User: The target is the SGNH hydrolase-type esterase domain-containing protein from Ridgeia piscesae.

Target sequence: MGEQSQEIRRLREDIATSKRQDGDAESNDGGPQAVTLLVGNSLLRDVRVDKTSSGNPIKIRRKSGATLADIEQMIDDVAKTETIDEIFIVGGTHETTSDVSAANIKENIAQLLRKAKTLTPTITVSSVLPSKRRANPDRRADVNMKMKEACNEVDVKFVDNDANFTFRNGAADDAAFQIDGLHPSESGVGRLLLNLSLPEQPPKQNKRQHQQQHRHVSNATNHDRLPNARVAPDGKWTVVKRRTRLSMGKCAKCGETNHVTATCRHPDKVLCRQCGERGHKEKHHSRD

Starting minibinder: SPQEQLRRQFMRRFQEIYQDYQRSAQQSGGDSDEESAEDREWFEQLFENFRQRLAERGIDLDF

Predicted starting complex, target first:
Amino acid sequence: MGEQSQEIRRLREDIATSKRQDGDAESNDGGPQAVTLLVGNSLLRDVRVDKTSSGNPIKIRRKSGATLADIEQMIDDVAKTETIDEIFIVGGTHETTSDVSAANIKENIAQLLRKAKTLTPTITVSSVLPSKRRANPDRRADVNMKMKEACNEVDVKFVDNDANFTFRNGAADDAAFQIDGLHPSESGVGRLLLNLSLPEQPPKQNKRQHQQQHRHVSNATNHDRLPNARVAPDGKWTVVKRRTRLSMGKCAKCGETNHVTATCRHPDKVLCRQCGERGHKEKHHSRD
Amino acid sequence: SPQEQLRRQFMRRFQEIYQDYQRSAQQSGGDSDEESAEDREWFEQLFENFRQRLAERGIDLDF
């Protein structure tokens, strides 16, 4: 990578900064319309965004069941009529359930990213979300690893979504998903967008504001409630013994939800259909 | 501003994650101080990850 490439990148950053400053002042006279593109599969169906944190307009393109090739095509289609200054890619989900080899997945992702880089240097790839239904965590991890490797090779940012959708033990947070266990809930959409630093648009607040339901949070002062490096002293995190409620992690041998099949007395021949590991069934996926 | 929206979004969504975990842990019962310390470290790391991503966009969180 030569000094000319670094100089070009620096100049593009200077231009973007100048546009941001001028964008607040130039409202009406038809300057070039650069857009931020958010592209992906149906996990973007309920996403509501308008502008980036710097005020750039966002265009959303999504297709149910989108492959990486579909995402590439959607990028190409937008590029025919728009100048794109940043791309966010939410994809790879189809590839977790396909027969495509790991080597081909990485190559397909790298091809997509090289094409996108011809349009803009600023690209972010969001990892495949955990799925509560028919999850194959080893395959998802492989796809995410290949996407991350391709991002590193092409100099594209990769953002992981495991920690914002799962508990420390690896179990998916039910509240982040709709009842189908696949699509993100309102909270899940907000977490996805937060992880990409994209400001969500709140639902329009009309007359139902006084119907606000009781929430889990009490009316404490903002300082007492603000997260920092530590939880408030009185809000110490107490690990209470988990009592399983209708979770996906039931033991395949006995149906109990307080252990995985692997720790049951006869675990060795049972295959987990969620993760593909032996020693537990999909009903009891949450292993320590 | 969009930056202030993002700060409020962070506080809201991180609080939701923390409360979801508290409810799950409360219903299951706790059994050791070591698990509690590991949970605190996990959430501190999660918070720091979000803070760093926002800082990359020029957004500082007030503590």
């Amino acid at each position: 990578m030569g000094e000319q490439s670094q100089e070009i990148r620096r100049l593009r950053e200077d231009i973007a900064t100048s546009k941001r400053q001028d964008g607040d002042a130039e409202s009406n006279d038809g300057g070039p319309q650069a857009v931020t593109l958010l592209v992906g599969n149906s996990l973007l169906r309920d996403v509501r965004v308008d502008k980036t944190s710097s005020g750039n307009p966002i265009k959303i393109r999504r297709k149910s069941g989108a492959t990486l090739a579909d995402i590439e095509q959607m990028i190409d289609d937008v590029a025919k009529t728009e100048t794109i200054d940043e791309i966010f890619i939410v994809g790879g989900t189809h590839e977790t359930t396909s027969d495509v080899s790991a080597a081909n997945i990485k190559e397909n992702i790298a091809q997509l990213l090289r094409k996108a880089k011809t349009l803009t240097p600023t690209i972010t790839v969001s990892s495949v979300l955990p799925s509560k239904r028919r999850a194959n965590p080893d395959r998802r991890a492989d796809v995410n690893m290949k996407m991350k490797e391709a991002c590193n090779e092409v100099d594209v940012k990769f953002v992981d979504n495991d920690a914002n959708f799962t508990f420390r033990n690896g179990a998916a947070d039910d509240a982040a998903f709709q009842i189908d266990g696949l699509h993100p809930s309102e909270s899940g959409v907000g977490r996805l967008l937060l992880n990409l630093s994209l400001p969500e648009q709140p639902p329009k607040q009309n007359k139902r504001q006084h119907q606000q339901q009781h929430r889990h949070v009490s009316n404490a002062t903002n300082h007492d409630r603000l997260p920092n490096a530590r939880v408030a002293p009185d809000g110490k995190w107490t690990v209470v013994k988990r009592r399983t409620r209708l979770s996906m992690g039931k033991c395949a041998k006995c149906g109990e939800t307080n252990h995985v099949t692997a720790t049951c007395r006869h675990p060795d021949k049972v295959l987990c259909r969620q993760c593909g590991e032996r020693g537990h069934k999909e009903k009891h996926h949450s292993r320590d | 501003s969009p930056q202030e929206q993002l700060r409020r979004q962070f506080m809201r969504r991180f609080q939701e994650i923390y409360q979801d975990y508290q409810r799950s842990a409360q219903q299951s019962g706790g059994d050791s101080d070591e698990e509690s310390a590991e949970d605190r470290e996990w959430f501190e790391q999660l918070f720091e990850n979000f803070r760093q991503r926002l800082a990359e966009r020029g957004i500082d969180l007030d503590f």

Advisor: All structures and outcomes here come from comparing computed models of the complex, not from measurements.

User: Would a binder with Phe10Met, Tyr21Phe and Gly29Ala outcompete the starting design?

Advisor: No, it is predicted to lose badly. The binder docks differently: in its first helix, position 10 moves from target Leu194 to Pro199, and position 21 from target Phe167 to Arg191. Loop position 29 stays free. Giving up two hydrophobic contacts may explain the loss.

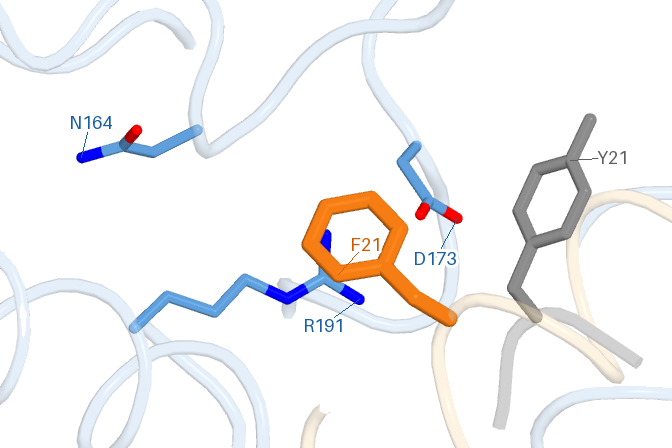
Tyr21Phe near target Asn164, Asp173 and Arg191, with the old side chain gray, the new one orange and target residues blue. The close-ups each come from a single predicted structure, whose polar contacts are dashed; the description keeps to bonds found in a majority of the models.

User: Suppose someone swaps in Gln9Tyr, Gly29Ala and Arg57Glu. Is that an upgrade?

Advisor: No, a large predicted downgrade, with a different pose. Gln9 hydrogen-bonds to the target backbone at Gly190, Leu198 and Glu200; tyrosine keeps only the Glu200 bond. In the second helix, Glu57 pairs with target Lys157 but faces the like charge of Glu86, Arg57's former salt-bridge partner. Ala29 makes no lasting contact.

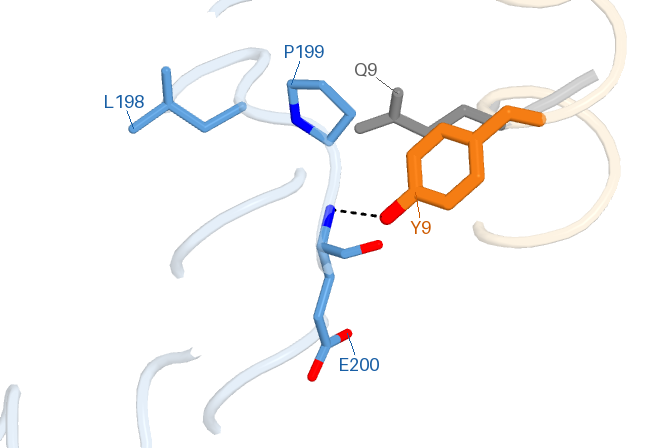
Gln9Tyr beside target Leu198, Pro199 and Glu200.

User: Are Tyr21Phe, Ser28Pro and Gly29Pro harmful or helpful to the complex?

Advisor: Very harmful, the model suggests, and it cannot place the binder reliably. Of the original residues, only Tyr21 has a steady target partner, Phe167. Prolines could distort the end of the first helix and its loop, though Tyr21Phe is also present in an earlier loss.

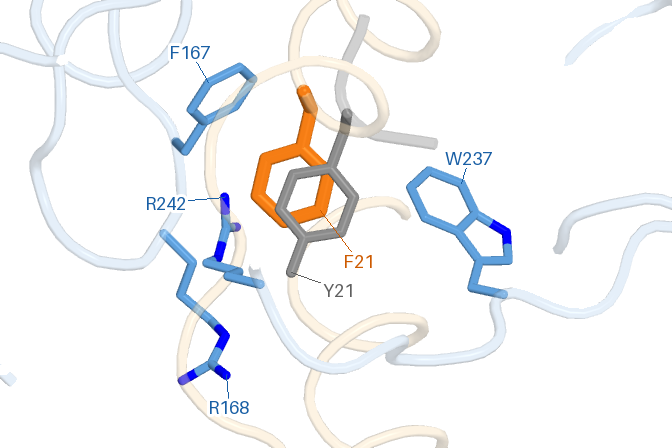
Tyr21Phe with target Phe167 and Arg168.

User: Is the interaction likely to be reinforced by Gln9Leu and Glu56Arg?

Advisor: No, likely much undermined, with no dependable pose. Leucine's side chain cannot make Gln9's hydrogen bonds, and arginine reverses the charge that pairs Glu56 with target Lys157. Either could be responsible.

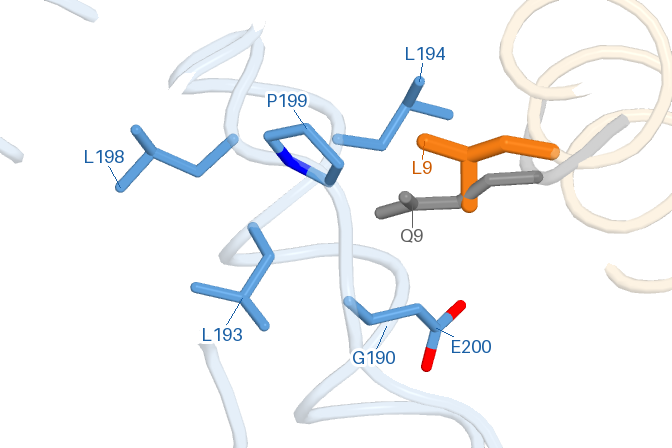
Gln9Leu among target Gly190, Leu194, Leu198 and Glu200.

User: Would Phe10Ile, Glu44Met and Phe47Ile beat the starting design?

Advisor: No, they are expected to fall far behind. Ile10 still meets target Leu194, Met44 only grazes Val231, and Ile47 loses a faint touch with Ala229. As the binder shifts, its Arg13 trades a salt bridge with target Glu200 for a hydrogen bond to Asn164. Removing two aromatic rings may change how the helices sit together.

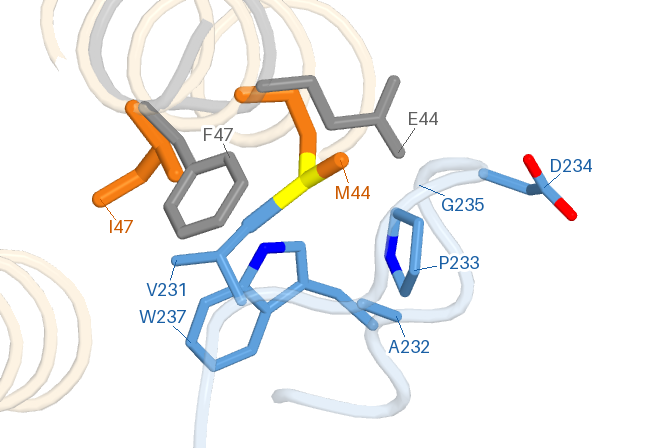
Glu44Met and Phe47Ile near target Val231, Pro233 and Trp237.

User: Suppose Gln19Glu and Ser24Trp go in. Is that an upgrade?

Advisor: Yes, a predicted upgrade, and both swaps carry forward in the best design so far. Ser24 touches target Phe167; in a shifted pose, tryptophan covers both Phe167 and Asn169. Position 19 merely loses a glancing contact with target Arg225. The broad ring against this loop is the likelier cause, though neither swap is tested alone.

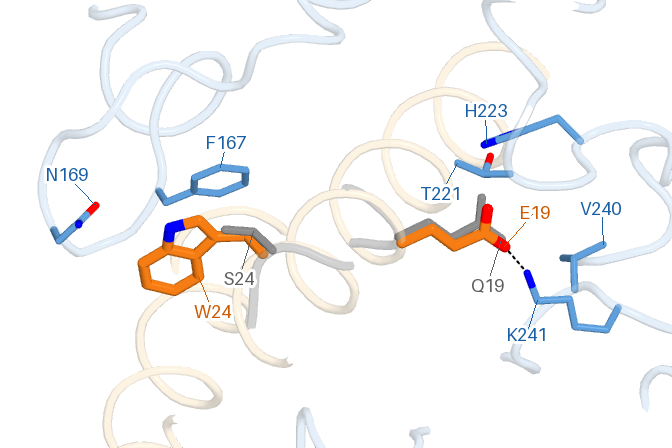
Ser24Trp and Gln19Glu with target Phe167, Asn169, Val240 and Lys241.

User: Do Met11Phe, Arg13Val and Gln27Glu harm or help?

Advisor: They do substantial harm in the prediction. Arg13 hydrogen-bonds to the backbone of target Glu186 and forms a salt bridge with Glu200. Valine can do neither and rests against Arg191 and Leu194 instead, while binder Leu6 slips off target Ser197 and Pro199. Positions 11 and 27 have no steady contact before or after.

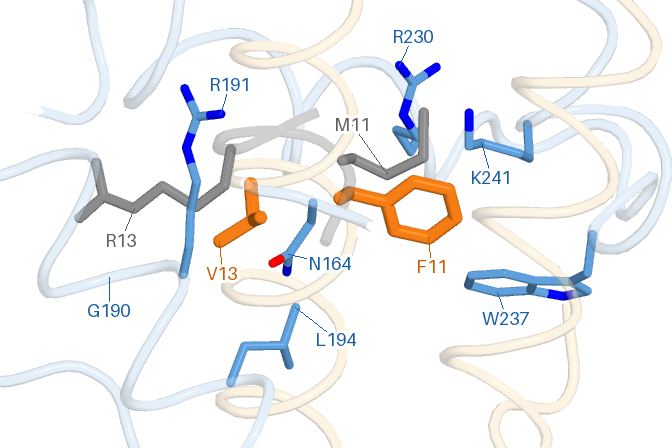
Arg13Val and Met11Phe with target Gly190, Arg191, Leu194 and Trp237.

User: Are Arg8Ile and Arg53Phe likely to strengthen the interaction?

Advisor: No, they likely weaken it greatly, and the placement becomes uncertain. Arg8 has no regular partner, but Arg53 lies against target Asn195 and hydrogen-bonds to it. A phenyl ring cannot supply that bond, which may be the problem.

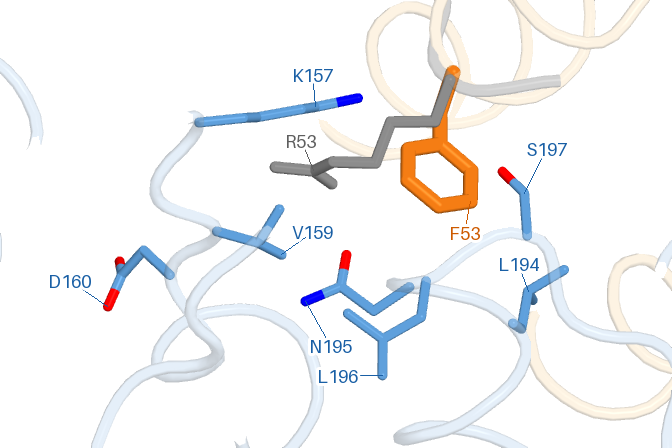
Arg53Phe near target Lys157, Val159, Asn195 and Ser197.

User: Would Met11Ile with Leu54Ala outcompete the best design so far?

Advisor: No, it plausibly loses by a wide margin. Alanine gives up Leu54's contact with target Ser197, and position 11 remains out of steady contact. The binder moves, and its Gln9 loses the bonds to target Gly190 and Leu198. The larger leucine may help brace the pose.

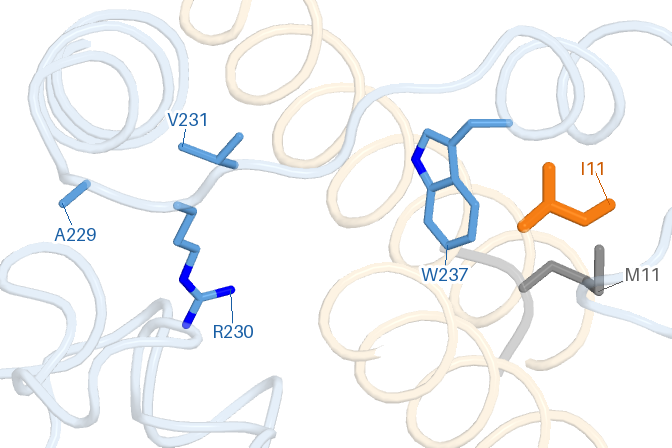
Met11Ile near target Ala229, Arg230, Val231 and Trp237.

User: Suppose the swaps are Gln5Glu, Phe50Leu and Leu54Phe. Is that an upgrade?

Advisor: No, more of a wash in the model, so they are not kept. Leu50 holds target Leu194 and Asn195 but drops Asn164, while Phe54 keeps Ser197 and adds Leu194. Glu5 loses a light brush with target Pro199 and Glu200. Moving the ring one helical turn may roughly preserve the hydrophobic cover.

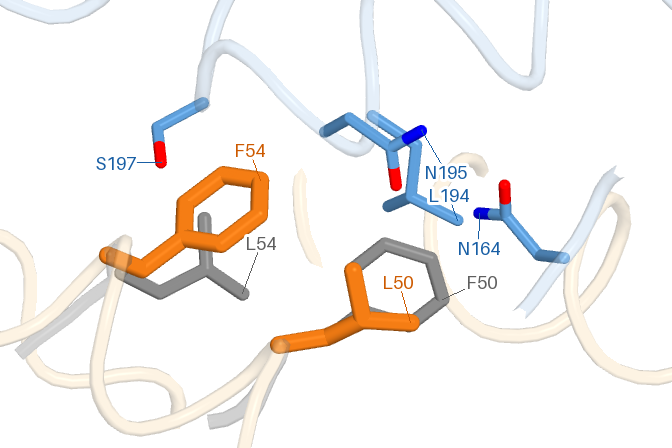
Phe50Leu and Leu54Phe with target Asn164, Leu194, Asn195 and Ser197.

User: Are Asp39Tyr, Glu44Ala and Ile59Gln harmful or helpful?

Advisor: Harmful, by the prediction. Tyr39 forfeits Asp39's salt bridge with target Arg168 and finds no replacement. Position 44 stays free, and Gln59, in a loop, settles more fully against target Ser53. The lost charge pair is a plausible cause, though the shifted binder's Arg53 also loses its bond to target Asn195.

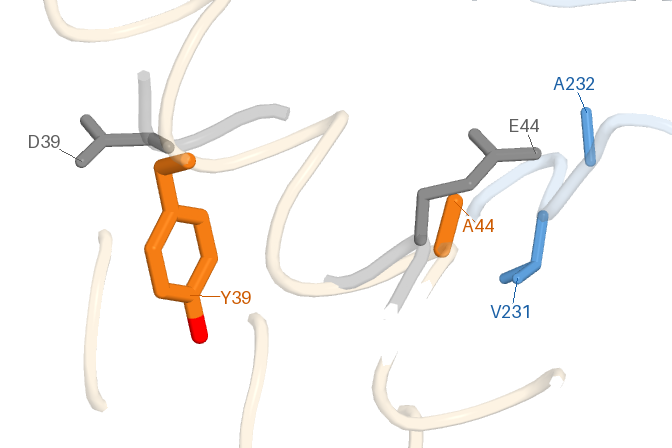
Glu44Ala and Asp39Tyr, with target Val231 and Ala232.

User: Is the complex likely to be reinforced by Gln5Tyr, Met11Ser and Trp24Arg?

Advisor: No, likely severely undermined, with the binder docked another way. Arg24 keeps target Phe167, exchanges Asn169 for Ala175 and gains a salt bridge with Asp173. Tyr5 only skims target Pro202, and Ser11 has no stable partner. These contacts do not explain so large a drop.

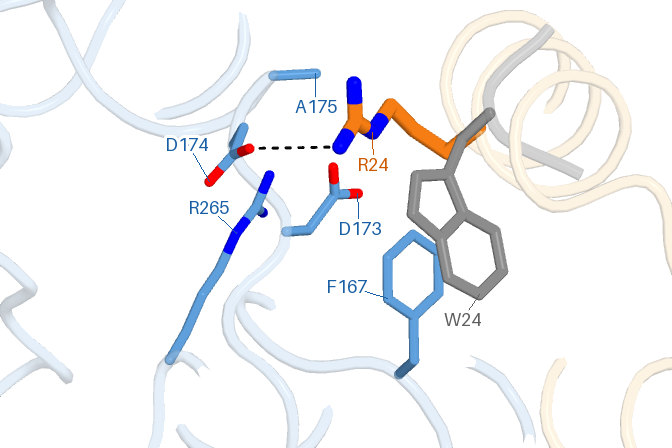
Trp24Arg beside target Phe167, Asp173 and Ala175.

User: Would Gln9Arg, Met11Val and Leu46Lys beat the best design so far?

Advisor: No, they are predicted to do far worse, and no trustworthy pose emerges. Arginine may be too long for Gln9's hydrogen-bonding site, while lysine puts a charge where Leu46 nestles against target Ala163 and Asn164. Met11 has no steady contact to lose.

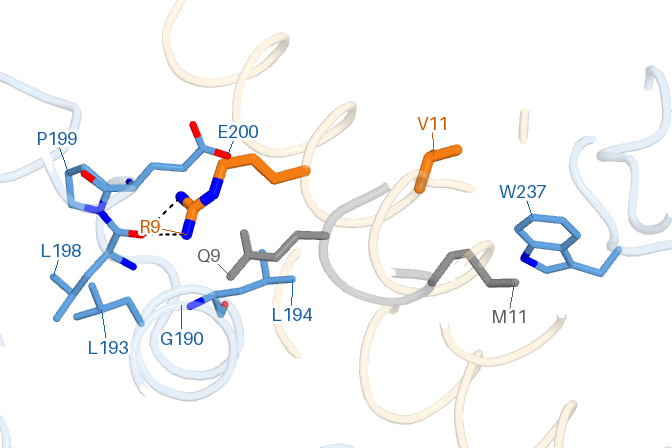
Gln9Arg and Met11Val with target Gly190, Leu198, Glu200 and Trp237.

User: Suppose someone swaps in Gln3Pro, Gln5Arg and Leu46Ile. Is that an upgrade?

Advisor: Yes, a predicted upgrade, and all three join the best design so far. Gln5 only brushes the target, whereas Arg5 forms a salt bridge with Asp50 and hydrogen-bonds to the Glu200 backbone. Pro3 keeps target Ser53, and Ile46 keeps Ala163 but not Asn164. The pose shifts, and binder Gln15 gains backbone partners at target Ala229 and Val240. Arginine's reach and charge offer an explanation, but the credit belongs to the set.

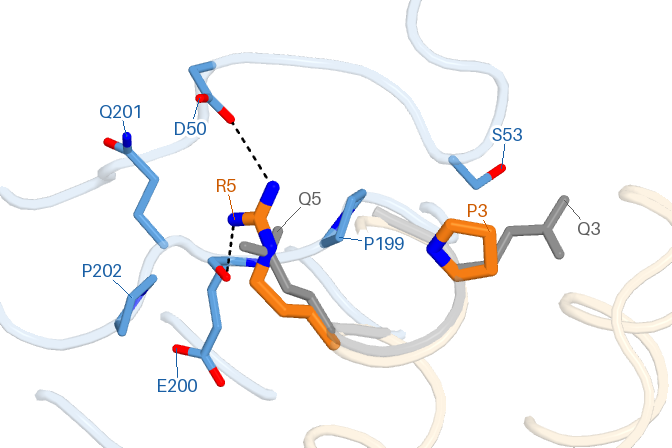
Gln5Arg and Gln3Pro with target Asp50, Ser53 and Glu200.

User: Do Gln9Leu and Arg13Val together harm or help?

Advisor: They harm predicted binding. Leu9 spreads over target Gly190, Leu193, Leu194, Pro199 and Glu200, and Val13 meets Gly190, Arg191 and Leu194. However, both positions lose their hydrogen bonds, and Arg13's salt bridge goes too. Extra hydrophobic contact apparently cannot replace those polar links.

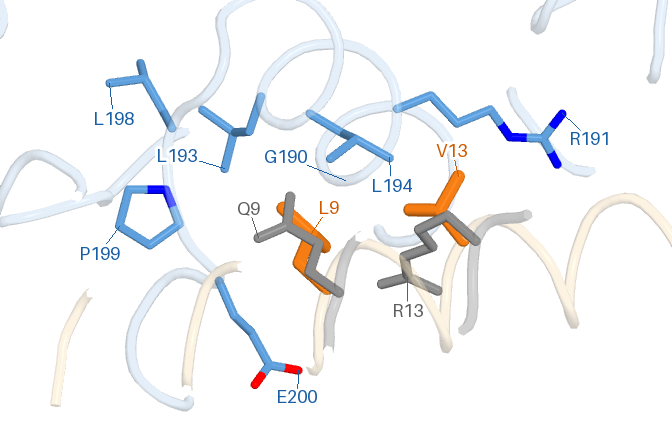
Gln9Leu and Arg13Val among target Gly190, Arg191, Leu194 and Glu200.

User: Are Asp20Ser and Trp42Lys likely to reinforce the interaction?

Advisor: No, they likely undermine it. Ser20 replaces a like-charge encounter with target Asp173 with a hydrogen bond, but loses the Arg191 salt bridge and the Phe167 contact. Lys42 bonds to the target backbone at Ala163 and Thr166 but abandons tryptophan's contacts with Phe167 and Arg168. Those losses seem to outweigh the new bonds.

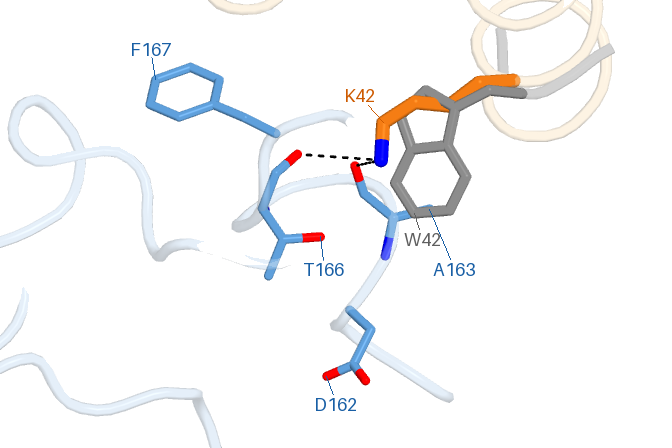
Trp42Lys near target Ala163, Thr166 and Phe167.

User: Which design is best overall?

Advisor: The one carrying Gln3Pro, Gln5Arg, Gln19Glu, Ser24Trp and Leu46Ile. It is predicted to bind far better than the start, with a confidently modelled interface.

Its sequence: SPPERLRRQFMRRFQEIYEDYQRWAQQSGGDSDEESAEDREWFEQIFENFRQRLAERGIDLDF

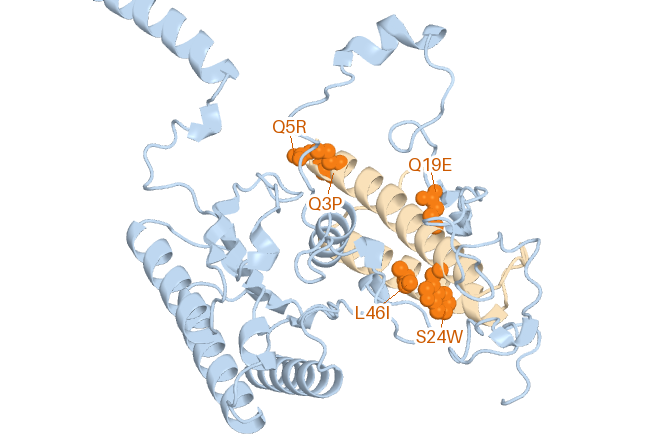
The whole final complex, with the target pale blue, the binder pale orange and side chains that differ from the start as orange spheres.

User: What does this target want from a binder?

Advisor: The predictions favor polar anchors around hydrophobic contacts, although every step combines swaps, so individual roles are inferred. In the binder's first helix, they favor Arg5 for target Asp50, and Gln9 and Arg13 for the backbone from target Glu186 to Glu200. Charges pair up elsewhere too: binder Asp20, Asp39, Glu56 and Arg57 meet target Arg191, Arg168, Lys157 and Glu86, respectively.

Aromatic side chains at binder positions 21, 24 and 42 suit the target's Phe167 loop. Binder Phe10 and Phe50 cover target Leu194, with some room to redistribute bulk between 50 and 54. Position 46 suits a branched hydrophobic residue, and Arg53 supplies a hydrogen bond to target Asn195. In the final model, binder Met11, Phe14, Phe43 and Phe47 also line the target's Ala229 to Val239 stretch, and Glu19 pairs with target Arg242.

The predictions argue against replacing Gln9, Met11 or Arg13, removing established salt bridges, putting charges at 24, 42 or 46, and adding prolines at 28 and 29.